Biochemist: The target is a DUF3848 domain-containing protein from Eubacteriales: MTGRECFLAAMNLLGEQEESAAYYEQFACGALNQLLANCLREINALRQAAGQEELRVSPQIQALEDALEADEAMVRECFPYGLAALLICDDDREKFNWLGTEFAMRLDRHCPAAQFAVKELY

The starting nanobody is: EVQLVESGGGLVQPGRSLTLSCAASGFIVSDYIMGWYRQAPGKQRELVAAIADGSTFYADSVKGRFTISRDNAKNSIYLQMNSLRPEDTALYYCAAIDRDRYFKIYWGQGTQVTVSS

Structure prediction before any mutation:
Amino acid sequence: MTGRECFLAAMNLLGEQEESAAYYEQFACGALNQLLANCLREINALRQAAGQEELRVSPQIQALEDALEADEAMVRECFPYGLAALLICDDDREKFNWLGTEFAMRLDRHCPAAQFAVKELY
Amino acid sequence: EVQLVESGGGLVQPGRSLTLSCAASGFIVSDYIMGWYRQAPGKQRELVAAIADGSTFYADSVKGRFTISRDNAKNSIYLQMNSLRPEDTALYYCAAIDRDRYFKIYWGQGTQVTVSS
């Protein structure tokens, strides 16, 4: 999934078109890179499950046309909700809470963090 | 440590009412997104209702029938379920989401609701 695909999916979740989407587009790369950084543990859990080496630093994109270098199924299911939440966090508190709730549930489905939350995860 | 304890599940006839309770410890419920989720056999867990910042939201299938509420003094949330239908049969989970920890979610153990004649 590219950053562009993720951004378009997030705009569909927000019901944003044309001028409104153009406003949010200018923040999308930064927000996606923040999501990648915040999900480094989940990215590494799925890399380990696939027999891959852990990353010390999260993947990053330079443009929306770049691929999001993480598990395809996790990114496609989770990142549109996380991106939408970050983009509207100051504009609509109610949508922020709802989108973040969806993001959390979907991410937990791929990486059950709640089962390991009782054990200190560093 | 975060703990969530659900109660109030059971077997009820269609059209009846039931109240679920969730007592929280280790955090203040008003600081979190609090919610009720359910999982029917063979289905994915789905949102039923959530409450945060004085706002509530509901799944379309329960809107008008179910009401989520929060009692900050008891550090608890509730789900009032009215006009229960067989399709409401599921394991109901209390959940807490920490927005400050990137929407980290904590689950209760669940309480069974069965709607059957």

Structural biologist: All the structures and binding effects here are computed, not measured.

Biochemist: Numbering each chain sequentially, binder F103 in CDR3 rests against target A85, F96, G100 and F103. What is the expected outcome of F103L?

Structural biologist: Greatly diminished binding is predicted. No reliable pose emerges, perhaps because leucine cannot fill the ring's space.

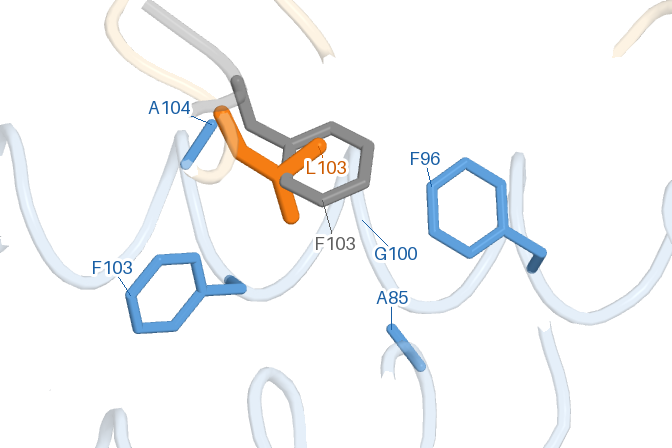
F103L beside target A85, F96, G100 and F103, with the old side chain gray, the new one orange and target residues blue. Dashes in these pictures mark polar contacts in a single prediction; only those that persist from model to model count as bonds in the text.

Biochemist: Binder R99 in CDR3 touches target F96 and hydrogen-bonds to N97, but lies near the target's positive R93. Is R99E favourable?

Structural biologist: No, it is predicted to be highly unfavourable, with no dependable pose. Arginine's contacts may outweigh any charge repulsion.

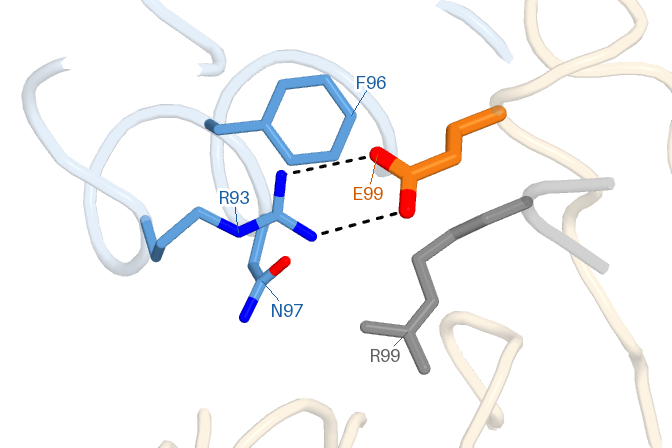
R99E beside target R93, F96 and N97.

Biochemist: Binder Y102 in CDR3 touches target N38. Is Y102F likely to reinforce the interaction?

Structural biologist: Yes, the predicted gain is large, and this design becomes the parent for subsequent mutations. The ring keeps target N38 and adds L35, L86 and F103, while binder S55 meets target E94. Losing the hydroxyl probably lets the ring settle into a hydrophobic patch.

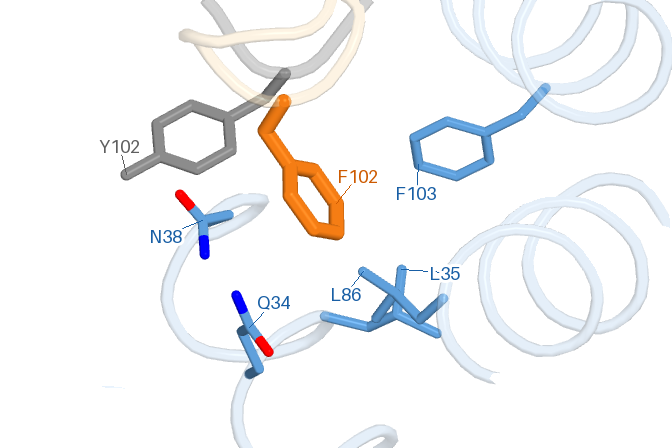
Y102F beside target L35, N38, L86 and F103.

Biochemist: Binder K104 in CDR3 sits near target R41. True or false: K104R would outperform the parent.

Structural biologist: False, it is predicted to underperform. The like charges remain close, and binder D53 gains packing against target R93. These contacts don't explain the decline.

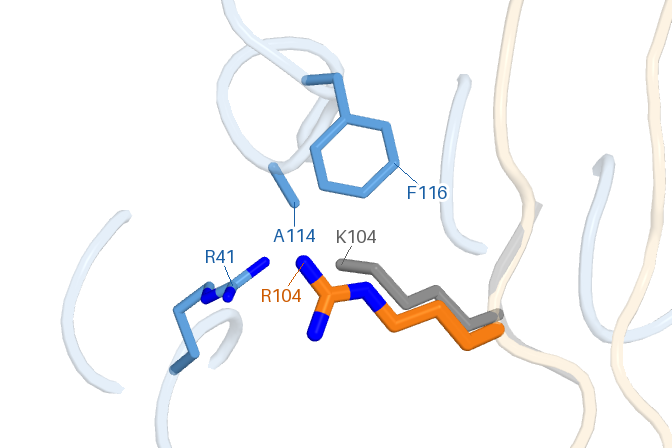
K104R beside target R41, A114 and F116.

Biochemist: Returning to binder R99 and its contacts with target F96 and N97, does R99I favour or disfavour binding?

Structural biologist: It strongly disfavours predicted binding. The complex becomes uncertain, possibly because isoleucine lacks arginine's reach and hydrogen-bonding groups.

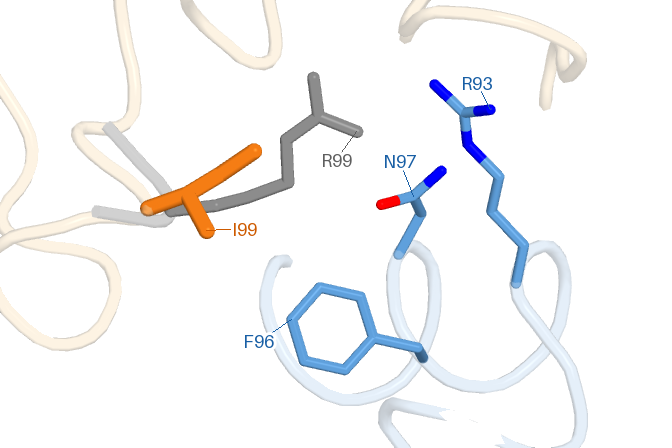
R99I beside target R93, F96 and N97.

Biochemist: Binder I33 in CDR1 lies against target N97. What should we expect from I33E?

Structural biologist: Much weaker predicted binding, without a trustworthy pose. Partly burying a charge where a hydrophobic side chain sat may be costly.

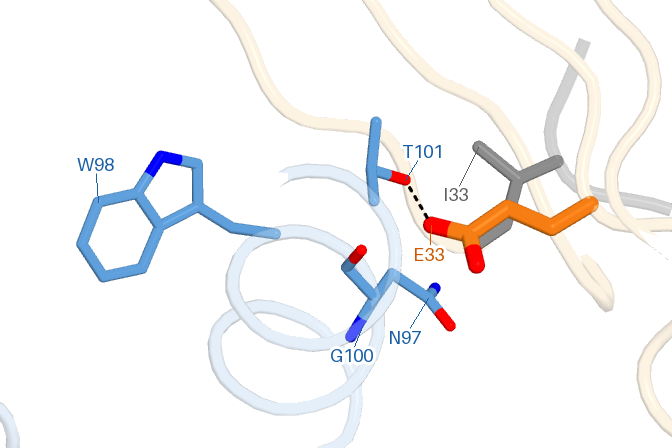
I33E beside target N97, W98, G100 and T101.

Biochemist: Binder D53 in CDR2 forms a salt bridge with target R93 and a hydrogen bond with N97. Is D53E a favourable change?

Structural biologist: No, the prediction is far worse. Glutamate keeps both interactions and adds packing against R93, but binder S55 and I105 lose touch with target E94 and D108, respectively. Its extra length may nudge the surfaces out of register.

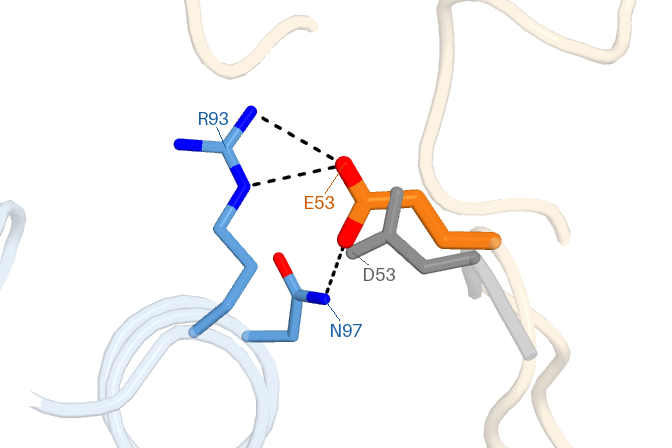
D53E beside target R93 and N97.

Biochemist: Would D53G, replacing that same partner of target R93 and N97, reinforce the interaction?

Structural biologist: No, it is expected to undermine it severely. No clear pose appears, plausibly because glycine removes the carboxylate that engages both residues.

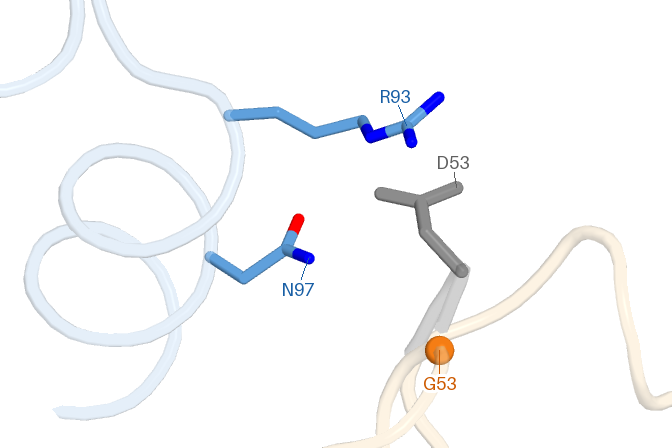
D53G beside target R93 and N97.

Biochemist: Binder A52 in CDR2 also touches target N97. True or false: A52G would beat the parent.

Structural biologist: False, it is predicted to fall far behind, with its placement unresolved. Losing the methyl group may leave a gap or loosen the loop.

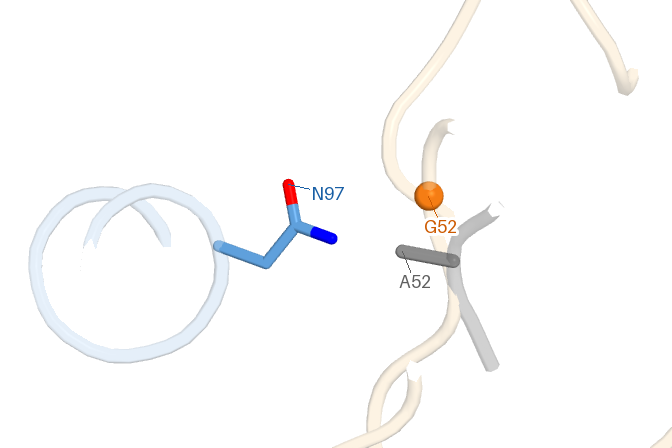
A52G beside target N97.

Biochemist: Binder I97 in CDR3 contacts target T101 and A104. Does I97V help or hinder binding?

Structural biologist: It hinders modelled binding. Valine keeps A104 but loses T101, the pose shifts, and binder D53 gains packing against target R93. Isoleucine's extra carbon probably helps span the site.

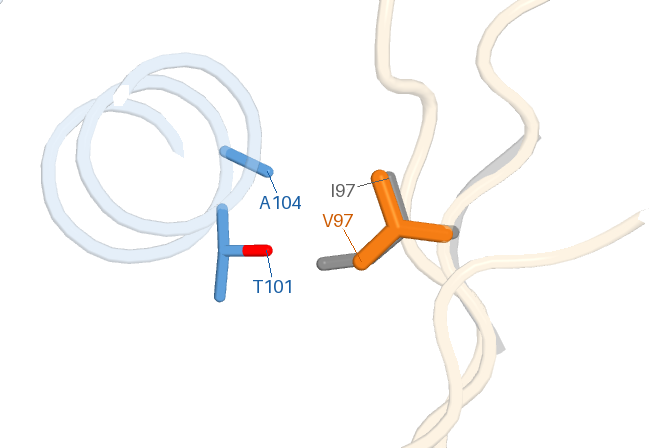
I97V beside target T101 and A104.

Biochemist: Binder F103 still meets target A85, F96, G100 and F103. What is expected of F103L with Y102F present?

Structural biologist: Predicted binding again drops sharply, and no pose is convincing. The neighbouring phenylalanine apparently cannot compensate for this ring.

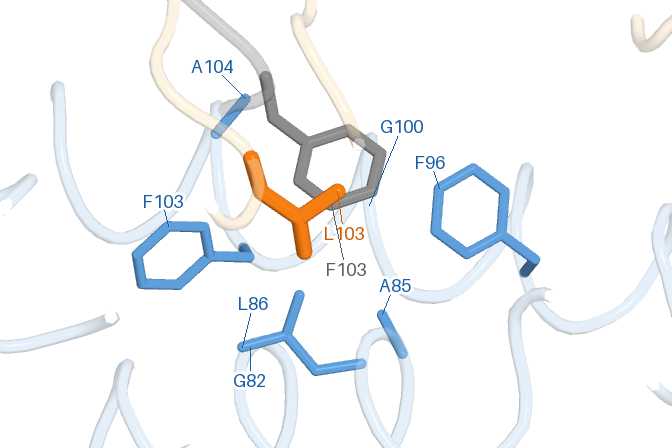
F103L beside target A85, L86, F96, G100 and F103.

Biochemist: Binder F102 sits against target L35, N38, L86 and F103. Is F102V favourable?

Structural biologist: No, it is predicted to be unfavourable. Valine touches only target Q34 and N38, and binder I105 loses target D108. Valine seems too short to reach the hydrophobic patch.

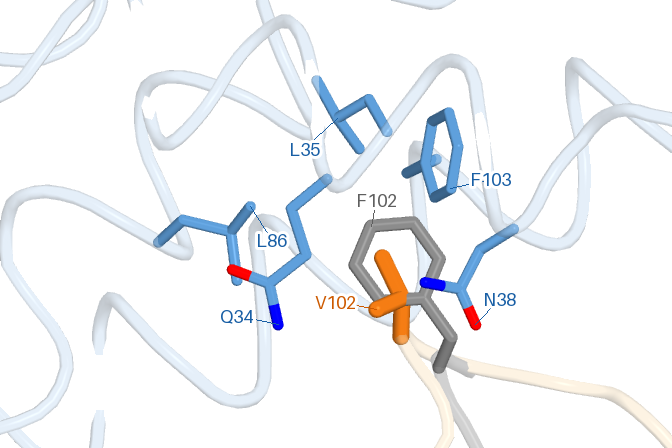
F102V beside target Q34, L35, N38, L86 and F103.

Biochemist: Back at binder I33, against target N97, is I33S likely to strengthen the interaction?

Structural biologist: No, it is predicted to weaken it greatly, leaving the pose in doubt. Serine is uncharged, so lost packing may be enough to cause trouble here.

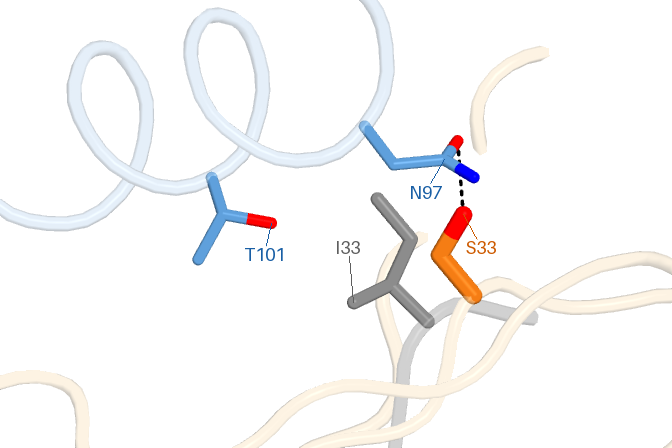
I33S beside target N97 and T101.

Biochemist: True or false: I33M, at that same contact with target N97, would outperform the parent.

Structural biologist: False, its predicted binding is far poorer, with no reliable arrangement. Methionine is hydrophobic too, so the three replacements together suggest that isoleucine's compact, branched shape matters.

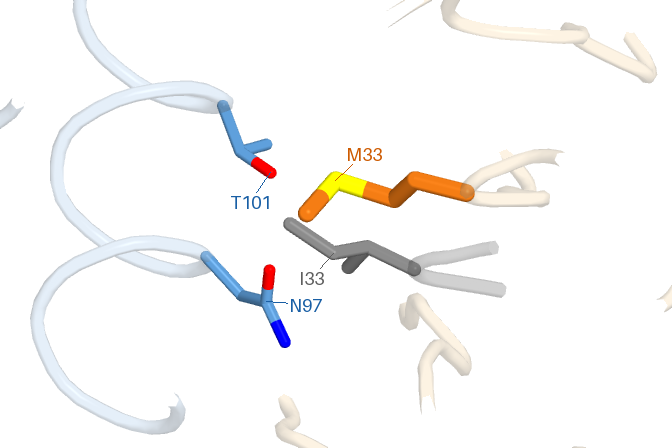
I33M beside target N97 and T101.

Biochemist: Binder F57 in CDR2 touches target E94, N97 and W98. Does F57D favour or disfavour binding?

Structural biologist: It favours predicted binding, and this design becomes the parent. Aspartate keeps only W98, but binder A50 and A52 now also meet that tryptophan, and binder Q44 reaches target R109. Removing the bulky ring may let the surfaces fit more closely.

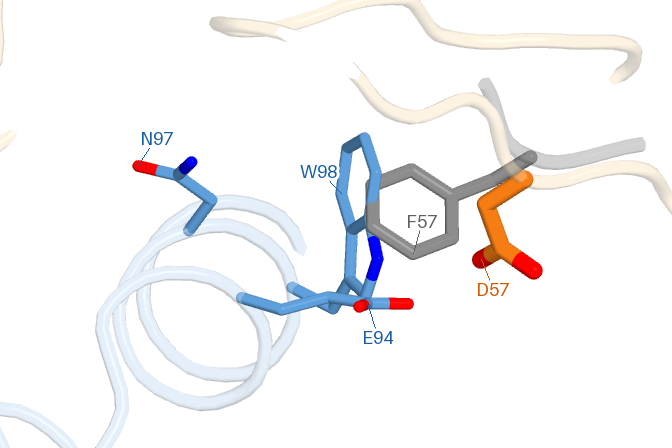
F57D beside target E94, N97 and W98.

Biochemist: In this parent, binder R99 still touches target F96 and hydrogen-bonds to N97, near R93. What is the expected outcome of R99H?

Structural biologist: A large loss of predicted binding. Histidine keeps F96 but loses the hydrogen bond. Binder A52 loses target W98, and binder R45 gives up its backbone hydrogen bond to target R109 while gaining contact with M105. Like glutamate and isoleucine, histidine probably cannot reproduce arginine's long reach to donate a hydrogen bond.

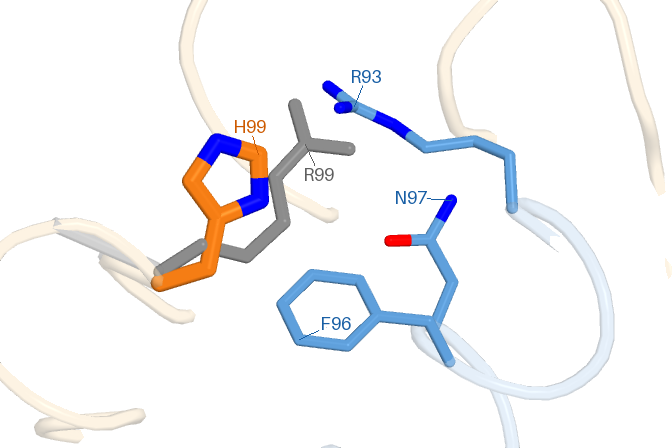
R99H beside target R93, F96 and N97.

Biochemist: Which design is best overall?

Structural biologist: The one carrying Y102F and F57D, which has a confidently modelled interface and is predicted to bind far better than the start: EVQLVESGGGLVQPGRSLTLSCAASGFIVSDYIMGWYRQAPGKQRELVAAIADGSTDYADSVKGRFTISRDNAKNSIYLQMNSLRPEDTALYYCAAIDRDRFFKIYWGQGTQVTVSS

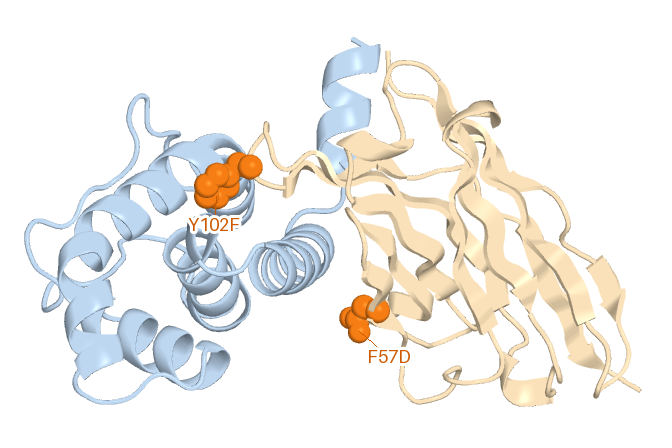
The whole final complex, with the target pale blue, the binder pale orange and the side chains from Y102F and F57D as orange spheres.

Biochemist: What does this target want from a binder?

Structural biologist: The predictions favour a close fit to its helices. In CDR3, that means phenylalanines at binder 102 and 103, covering target L35, A85, L86, F96 and F103, and isoleucine at binder 97, spanning target T101 and A104.

Around target N97, they favour four binder residues: branched I33, small A52, long, hydrogen-bonding R99, and D53, whose short acidic side chain also pairs with target R93. Near target W98, aspartate is preferred to phenylalanine at binder 57. The binder's framework residues Y37, Q44, R45 and W107 add contacts along target M105, D108 and R109, though no mutation tests them.

The predictions argue against shrinking the hydrophobic CDR3 side chains, putting a hydroxyl on the ring at binder 102, or replacing binder R99 merely because a like charge is nearby. Even conservative changes such as D53E, I97V and K104R reduce predicted binding, so length and shape appear to matter alongside chemical class.